Editing an antibody Fv against an HPr family phosphocarrier protein

The binder covers a mostly helical surface on its target, an HPr family phosphocarrier protein from unclassified Quinella. Nonpolar side chains lie there among charged ones, with loops alongside.

Target sequence: MKFAYKSKHHHRAAQLDTEPHTAHHAHEVSFIMVAKGVIGFRESAHIVKVAEKTGCSISIASGKKFGTDKSILSLVHLGIINGKSLVLNIKGARNEEAFREVAKIISGETDSNS

Starting antibody Fv: VH: EVQLVESGGGLIQPGGSLRLSCVVSGFDISDYIMSWIRQAPGKGLEWVSVIFGGGQTYYADSVKGRFTISRDSSQNTLYLQMNSLRAEDTAVYYCARLYDGYDAWGQGTLVTVSS VL: DIQMTQSPSPLSASVGDRVTITCQASQDILKFLNWYQQKPGKAPKLLIHDASSLQAGVPSRFSGSGSGTDFTFTISSLQPEDIATYYCQQIFSESLTFGGGTKVEIK

A model of the two together, with the target as the first chain:
């Protein structure tokens, strides 16, 4: 399914639940964030690796654009640069761990060796 | 209907300059990752350059410093400015859209660099 | 840059044969590899994206598999219209490197 940069999926800026929970059917969290750097190929590859490591599904919405860990190109295509607002959505049991890793990438703390 | 039409190819002497154009219809080029890919006669495909929706650009080492990719969103047109041309730049140059892969291509325009 | 090595090249096969082309990346690219078909005088056509996902309208005899560094493209029963050169391409890094191509011929 192609949905990355032409998706009409509207990911509302939800009220953030910053406390991860272990509910069996509610392992989904969303955050509104402001990027502190460019999210290009290197950063997108790191996000995909975090999703693989944690078993989480990770998606990012910015304006009308939508990208997921299932397509590195969908993330790169978001065109996220310093100061750009985005919505990060993470689904999975290890979403707290995934959030910590992805938040470093988005906030410009790119100490990944990818 | 998605269409990409390259133009600007031709015969040029080494050291010369040439600007390729790719007029796009059926989508807005500012919404997509766009690339130039070339193919020397009888040879394989070689990625040349890419421009992202946010304007960031990257180049193959073989053309870095000599070629410049750019776009004009108001004309829905992609460009490749080629300077200091060399014989090894002789190829058919394709304009392509990168989505889940290069899913839309132009017909190509031939650039021949020969003295 | 990530180097992409294809084999075999060239490849001769009979109509109805199972054809297998391999592509090896110089580093781990996860599943971010695409396959293209190019017929003489024409632009390439995307067949498979992300190692195994078929593009719409591509016949089901085409398939792809693999991850990491080793990838395989398969034509389950070669048809005369499948005579073409096939290319792999990594989409893991901005260098977007193609393999050298595999020309498939009918013997």
């Amino acid at each position: 399914m192609k949905f990355a940069y032409k998706s009409k999926h509207h990911h509302r800026a939800a009220q953030l639940d910053t406390e991860p929970h272990t509910a069996h059917h509610a392992h989904e969290v969303s955050f509104i964030m402001v990027a502190k750097g460019v999210i290009g190929f290197r950063e997108s590859a790191h996000i995909v690796k975090v999703a693989e490591k944690t078993g989480c599904s990770i998606s990012i919405a910015s304006g009308k654009k939508f990208g997921t860990d299932k397509s590195i190109l969908s993330l790169v295509h978001l065109g996220i640069i310093n100061g750009k607002s985005l919505v990060l959505n993470i689904k999975g049991a290890r979403n707290e761990e995934a959030f910590r890793e992805v938040a470093k990438i988005i906030s410009g703390e790119t100490d990944s060796n990818s | 209907e998605v269409q990409l039409v390259e133009s600007g190819g031709g015969l040029i002497q080494p050291g010369g300059s040439l600007r390729l154009s790719c007029v796009v219809s059926g989508f807005d080029i500012s919404d997509y990752i766009m690339s130039w890919i070339r193919q020397a006669p009888g040879k394989g495909l070689e990625w040349v350059s890419v421009i992202f929706g946010g304007g960031q650009t990257y180049y193959a080492d073989s053309v870095k410093g000599r070629f410049t990719i750019s776009r004009d969103s108001s004309q829905n047109t992609l460009y490749l400015q080629m300077n200091s041309l060399r014989a090894e730049d002789t190829a058919v140059y394709y304009c392509a859209r990168l989505y889940d892969g290069y899913d839309a291509w132009g017909q190509g325009t031939l650039v021949t660099v020969s003295s | 840059d990530i180097q992409m090595t294809q084999s075999p090249s060239p490849l001769s096969a009979s109509v109805g044969d199972r054809v297998t082309i391999t592509c090896q990346a110089s580093q781990d690219i996860l599943k971010f590899l695409n396959w293209y078909q190019q017929k003489p005088g024409k632009a390439p056509k995307l067949l498979i994206h992300d190692a195994s996902s078929l593009q719409a309208g591509v016949p089901s005899r085409f398939s792809g598999s693999g991850s990491g560094t080793d990838f395989t493209f398969t034509i389950s029963s070669l048809q005369p219209e499948d005579i073409a050169t096939y290319y792999c391409q990594q989409i893991f890094s901005e260098s977007l490197t193609f393999g050298g191509g595999t020309k498939v011929e009918i013997k």

Binder residues are marked heavy or light, and numbering runs sequentially along each chain. Every structure and outcome here is computed, and none is measured in a laboratory. Each candidate is made from, and compared with, the best design so far, called the reference.

Heavy Asp31 in CDR-H1 makes a backbone hydrogen bond with target His77, heavy Asp103 has no steady contact, and light Leu96 grazes target Phe41. Do heavy Asp31 to Asn, heavy Asp103 to Leu and light Leu96 to Asp together favour or disfavour binding?

Prediction: They strongly disfavour it, and the reference stays. The candidate cannot be placed reliably on the target, so contacts cannot show which edit is responsible.

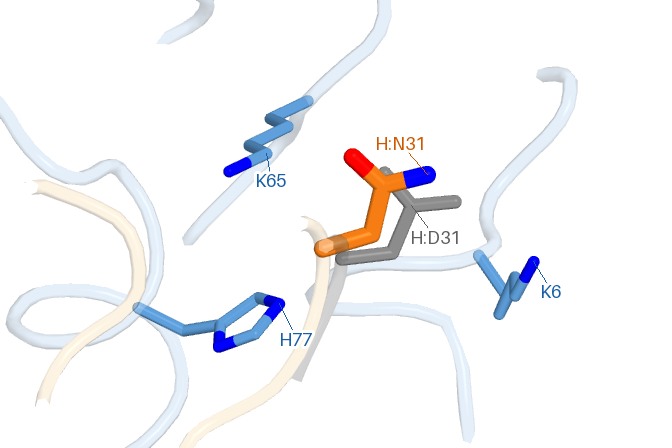
Heavy Asp31 to Asn is overlaid on the reference pose, with the old side chain gray, the new one orange, and target Lys6, Lys65 and His77 blue. Each close-up shows one of several predicted models, with close polar atoms joined by dashes; the discussion ignores those that don't recur across predictions.

Light Phe32 in CDR-L1 rests against target Val48, Ser71 and Ile72. What consequence does light Phe32 to Met have, combined with heavy Asp31 to Glu beside target His77?

Prediction: Binding becomes much weaker, with no dependable pose. Flexible methionine may replace a flat ring poorly, though neither edit is tested alone.

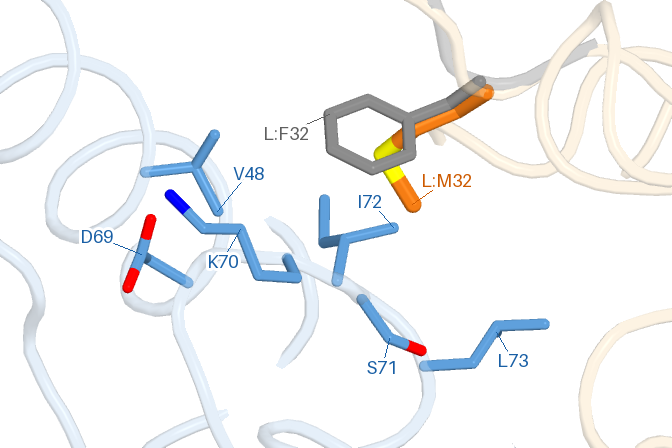
Light Phe32 to Met is overlaid on the reference pose near target Val48, Ser71 and Ile72.

Light Ser93 and Leu96 in CDR-L3 both brush target Phe41. Is binding preserved with light Ser93 to Asp and light Leu96 to Glu?

Prediction: No, it is greatly reduced, and the binder's placement is uncertain. Bringing negative charge against a nonpolar ring plausibly costs favourable contact with water.

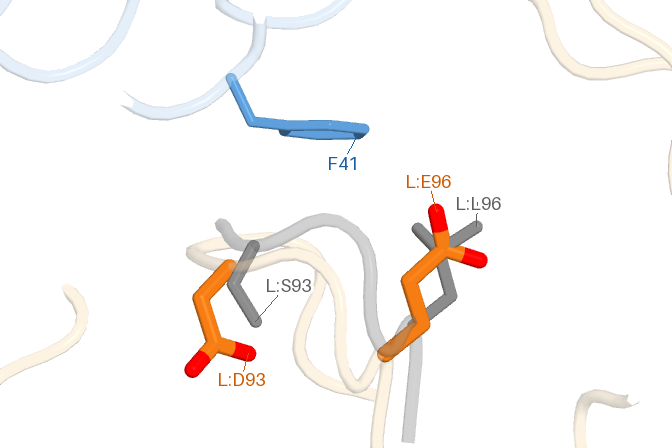
Light Leu96 to Glu and Ser93 to Asp are overlaid on the reference pose beside target Phe41.

Light Phe92 in CDR-L3 lies against target Ala45. What, in brief, does light Phe92 to Arg mean for binding?

Prediction: Reduced binding, without a reliable pose. This lone edit suggests that the helix surface suits an aromatic ring better than a long, positive side chain.

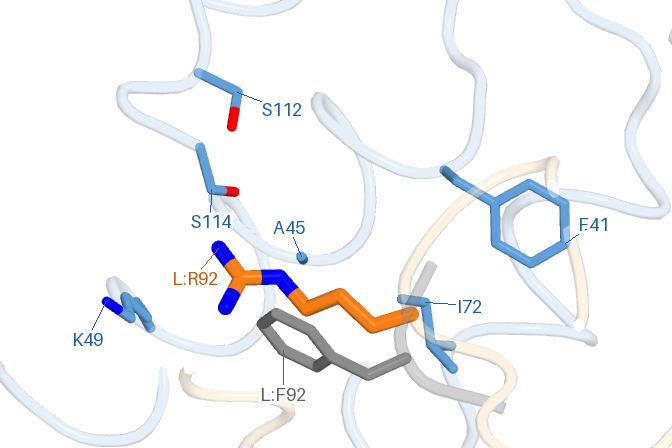
Light Phe92 to Arg is shown with target Phe41, Ala45, Lys49 and Ile72.

Light Ile91 contacts target Leu73, while light Phe92 meets target Ala45. Can a candidate with light Ile91 to Val and light Phe92 to Tyr out-bind the reference?

Prediction: Yes, and it becomes the reference. Light Val91 retains target Leu73, while light Tyr92 keeps target Ala45, adds Ile72 and hydrogen-bonds to Lys49. Elsewhere, heavy Asp31 gains a backbone hydrogen bond with target Lys65, heavy Ile33 reaches target Val76, and heavy Tyr99 meets target His77. Adding a hydroxyl while keeping the ring may help, but the two edits cannot be separated.

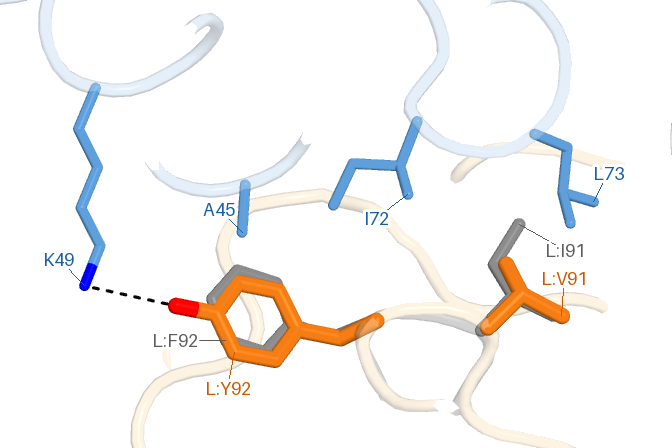
Light Phe92 to Tyr and Ile91 to Val appear with target Ala45, Lys49, Ile72 and Leu73.

Heavy Phe52 in CDR-H2 contacts target Phe41 and Val76, heavy Asp100 in CDR-H3 skims target Leu73, and light Phe32 covers target Val48 and Lys70 through Ile72. Do heavy Phe52 to Leu, heavy Asp100 to Glu and light Phe32 to Lys favour or disfavour binding?

Prediction: They strongly disfavour it, and no trustworthy pose emerges. One possible cause is trading a well-packed ring for a positive charge near target Lys70.

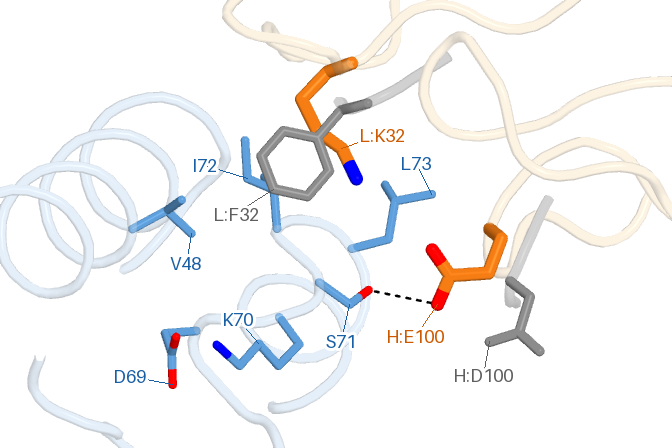
Light Phe32 to Lys and heavy Asp100 to Glu appear with target Val48 and Asp69 through Leu73.

Heavy Phe52 sits on target Phe41 and Val76, heavy Gln56 grazes target Val38, Ile80 and Ile81, and light Leu30 in CDR-L1 contacts target Glu52. What follows for binding from heavy Phe52 to Leu, heavy Gln56 to Tyr and light Leu30 to Met?

Prediction: Binding becomes much stronger, and all three edits enter the reference. Heavy Leu52 keeps target Val76, heavy Tyr56 lies against target Val38, and light Met30 meets target Val48 and Lys49. Salt bridges form from light Asp28 to target Lys49 and from light Glu94 to target Arg42, although light Tyr92 loses its hydrogen bond. Better nonpolar packing and charge pairing probably both contribute, with no single edit isolated.

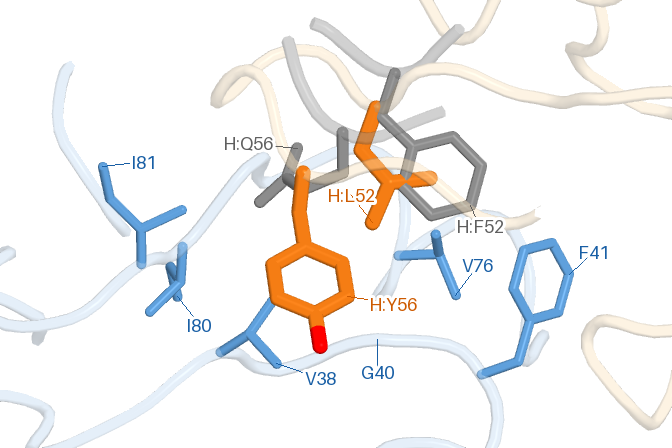
Heavy Phe52 to Leu and Gln56 to Tyr appear with target Val38, Phe41, Val76 and Ile81.

Light Ser93 still makes only glancing contact with target Phe41. Is binding preserved with light Ser93 to Asp alone?

Prediction: Yes, essentially, and the reference stays. The aspartate merely brushes target Phe41 and Arg42. Its tolerance points toward light Leu96 to Glu as the earlier pair's problem, though the reference has since changed.

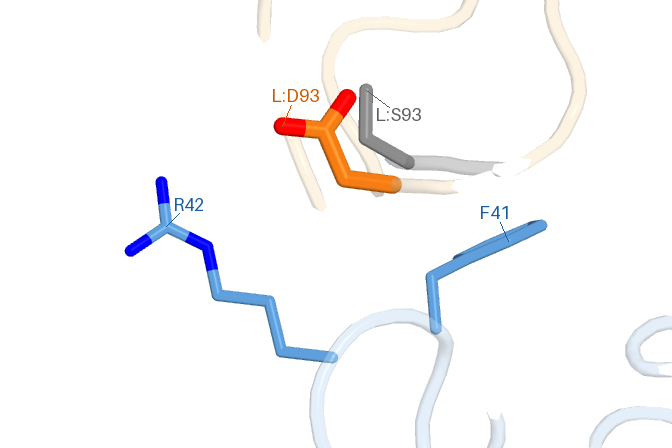
Light Ser93 to Asp is shown beside target Phe41 and Arg42.

Heavy Asp31 has a backbone hydrogen bond with target Lys65, heavy Gly101 skims target Leu73, and light Phe32 covers target Val48 and Lys70 through Ile72. What is the overall effect of heavy Asp31 to His, heavy Gly101 to His and light Phe32 to Tyr?

Prediction: Reduced binding. Both histidines keep the earlier contacts, but light Tyr32 no longer packs against target Lys70. Its hydroxyl may fit poorly, although the histidines could also contribute.

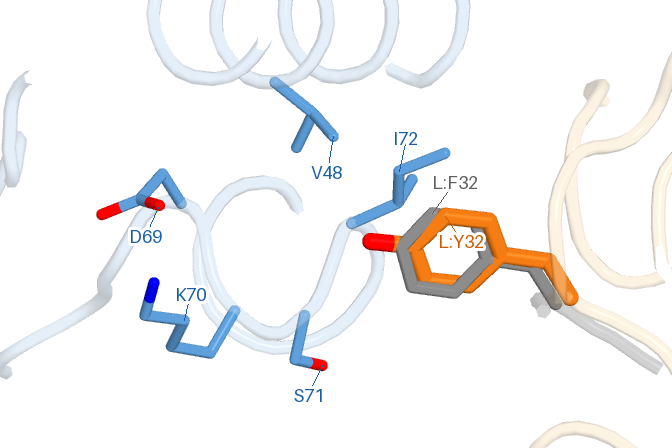
Light Phe32 to Tyr appears with target Val48 and Asp69 through Ile72.

Heavy Tyr58 in CDR-H2 leans on target Phe41. Can a candidate with heavy Tyr58 to Leu out-bind the reference?

Prediction: No, it falls far short. Leucine still contacts target Phe41, and heavy Asp31 regains a backbone hydrogen bond with target His77, but both light-chain salt bridges disappear. The tyrosine may help hold the whole binder in a favourable orientation.

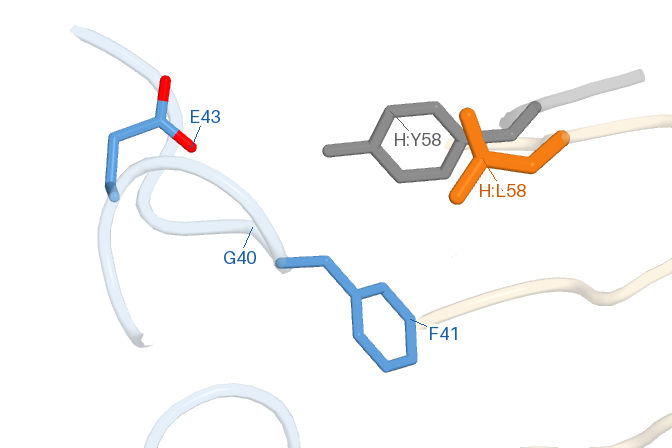
Heavy Tyr58 to Leu is shown with target Gly40, Phe41 and Glu43.

Heavy Tyr99 in CDR-H3 rests on target His77. Does heavy Tyr99 to Val favour or disfavour binding?

Prediction: It does neither appreciably, so tyrosine stays. Valine gives up target His77 and only grazes target Leu73, suggesting that the ring's contact adds little.

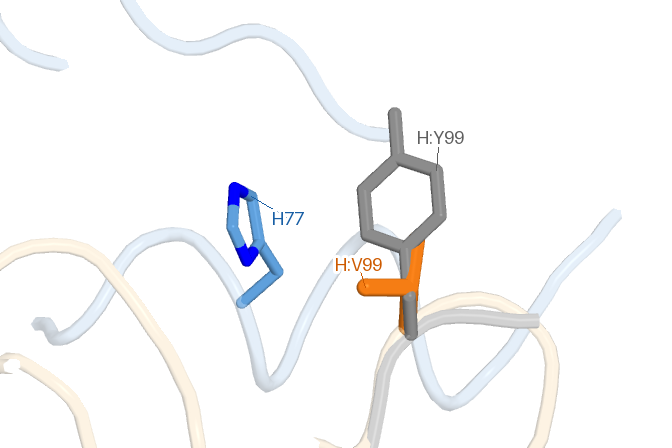
Heavy Tyr99 to Val is shown beside target His77.

At that same contact with target His77, what consequence does heavy Tyr99 to Glu have?

Prediction: Binding is about unchanged, and the reference stays. Glutamate lightly touches target Leu73 and His77. With aromatic, branched and acidic residues faring alike, this position seems permissive.

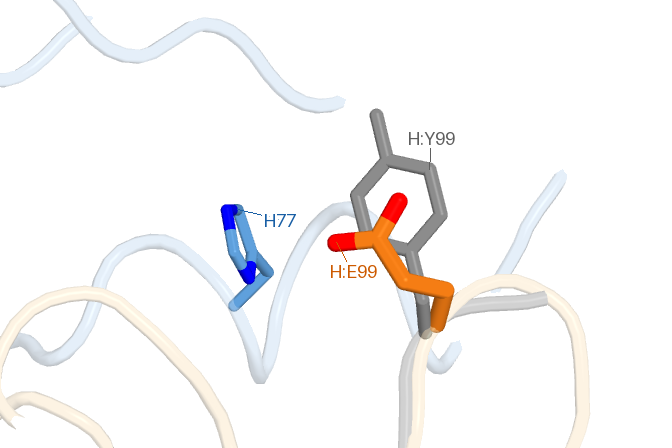
Heavy Tyr99 to Glu is shown beside target His77.

Heavy Gly54 in CDR-H2 skims target Gly79 and Ile81, while light Tyr92 lies against target Ala45, Lys49 and Ile72. Is binding preserved with heavy Gly54 to Arg and light Tyr92 to Lys?

Prediction: No, it is greatly reduced. Heavy Arg54 packs against target Ile81 but approaches target Lys84. Light Lys92 loses the packing with target Lys49, and light Glu94 loses its salt bridge. Repulsion between positive charges could act at either edited site.

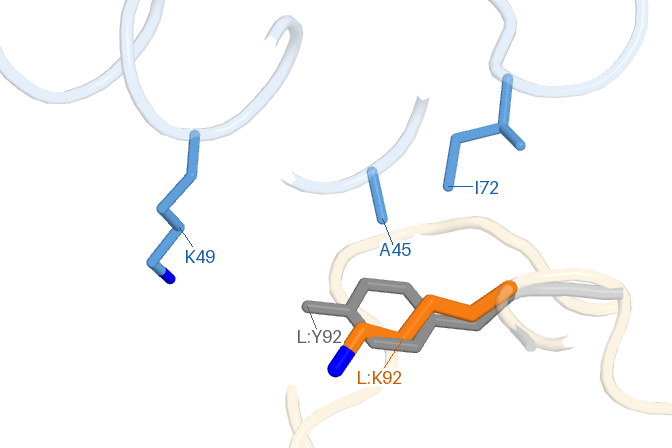
Light Tyr92 to Lys appears with target Ala45, Lys49 and Ile72.

Light Asp28 in CDR-L1 forms a salt bridge with target Lys49, and light Tyr92 spans target Ala45, Lys49 and Ile72. What is the net effect of light Asp28 to Glu and light Tyr92 to Arg?

Prediction: Greatly reduced binding. Light Glu28 has no stable contact, light Arg92 only skims the surface, and the bridge from light Glu94 to target Arg42 also goes. Arginine probably suits this spot poorly, as before, and the longer acid may add to the loss.

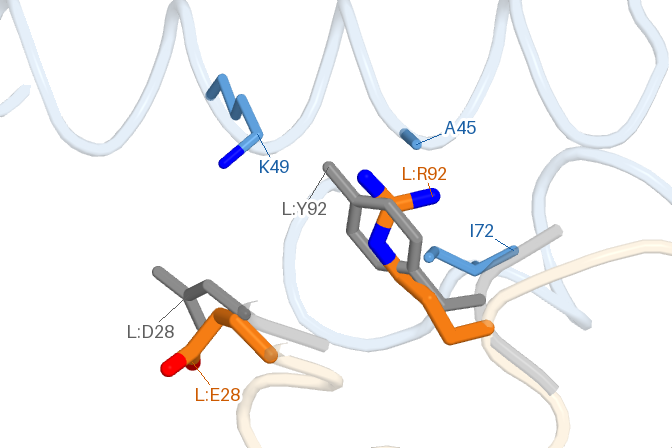
Light Tyr92 to Arg and Asp28 to Glu appear with target Ala45, Lys49 and Ile72.

Heavy Asp31 has its backbone bond with target Lys65, heavy Asp100 brushes target Leu73, and light Tyr92 covers target Ala45, Lys49 and Ile72. Can a candidate with heavy Asp31 to Asn, heavy Asp100 to Glu and light Tyr92 to Lys out-bind the reference?

Prediction: No, it falls short. The heavy-chain edits leave their contacts intact, while light Lys92 again loses target Lys49, making it the likeliest cause.

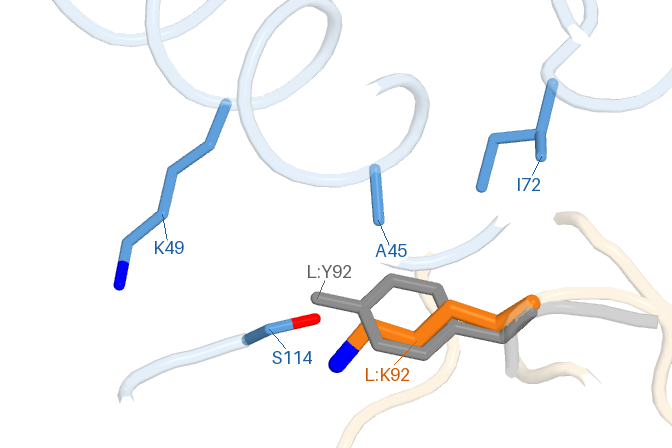
Light Tyr92 to Lys appears with target Ala45, Lys49, Ile72 and Ser114.

Heavy Ile33 in CDR-H1 sits against target Val76 and His77. Does heavy Ile33 to Ser favour or disfavour binding?

Prediction: It favours binding, and the candidate becomes the reference. Serine only grazes target Val76, so the contacts do not explain the gain. A smaller side chain might relieve crowding.

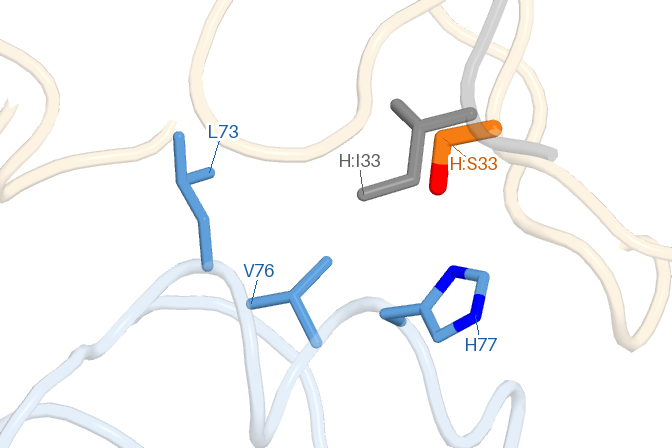
Heavy Ile33 to Ser is shown with target Leu73, Val76 and His77.

The best design overall carries heavy Ser33, Leu52 and Tyr56 with light Met30, Val91 and Tyr92. It is predicted to bind far better than the start, with a confidently modelled interface.

Final sequence: VH: EVQLVESGGGLIQPGGSLRLSCVVSGFDISDYSMSWIRQAPGKGLEWVSVILGGGYTYYADSVKGRFTISRDSSQNTLYLQMNSLRAEDTAVYYCARLYDGYDAWGQGTLVTVSS VL: DIQMTQSPSPLSASVGDRVTITCQASQDIMKFLNWYQQKPGKAPKLLIHDASSLQAGVPSRFSGSGSGTDFTFTISSLQPEDIATYYCQQVYSESLTFGGGTKVEIK

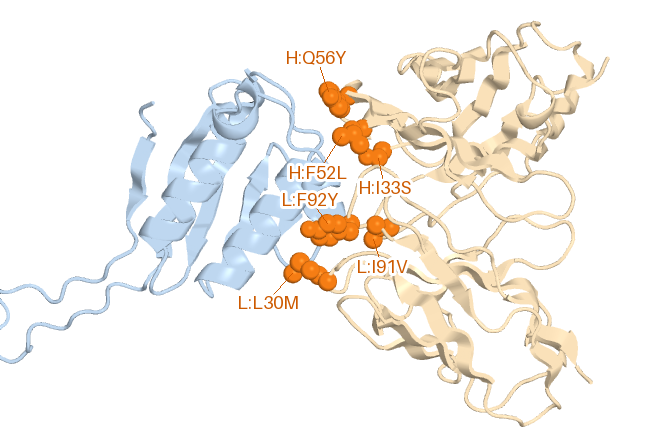
The final complex shows the target in pale blue and the binder in pale orange, with side chains that differ from the start as orange spheres.

The predictions favour a broad nonpolar contact supported by charge pairs. Aromatic residues appear to matter most: light Phe32 over target Val48 and Lys70 through Ile72, light Tyr92 against target Ala45, Lys49 and Ile72, and heavy Tyr58 on target Phe41, whose backbone it also hydrogen-bonds in the final model. Around them, heavy Leu52 meets target Val76, heavy Tyr56 target Val38, light Met30 target Val48, and light Leu96 target Phe41, while heavy Leu98 and light Val91 share target Leu73. Acids suit the basic residues, notably light Glu94 opposite target Arg42.

The predictions also prefer serine to isoleucine at heavy 33 and tolerate the changes tried at heavy 99 and light 93. They argue against leucine at heavy 58 and positive charge at light 92. Less certainly, since these edits come only in combinations, they discourage replacing light Phe32, placing an acid at light 96, or putting arginine at heavy 54.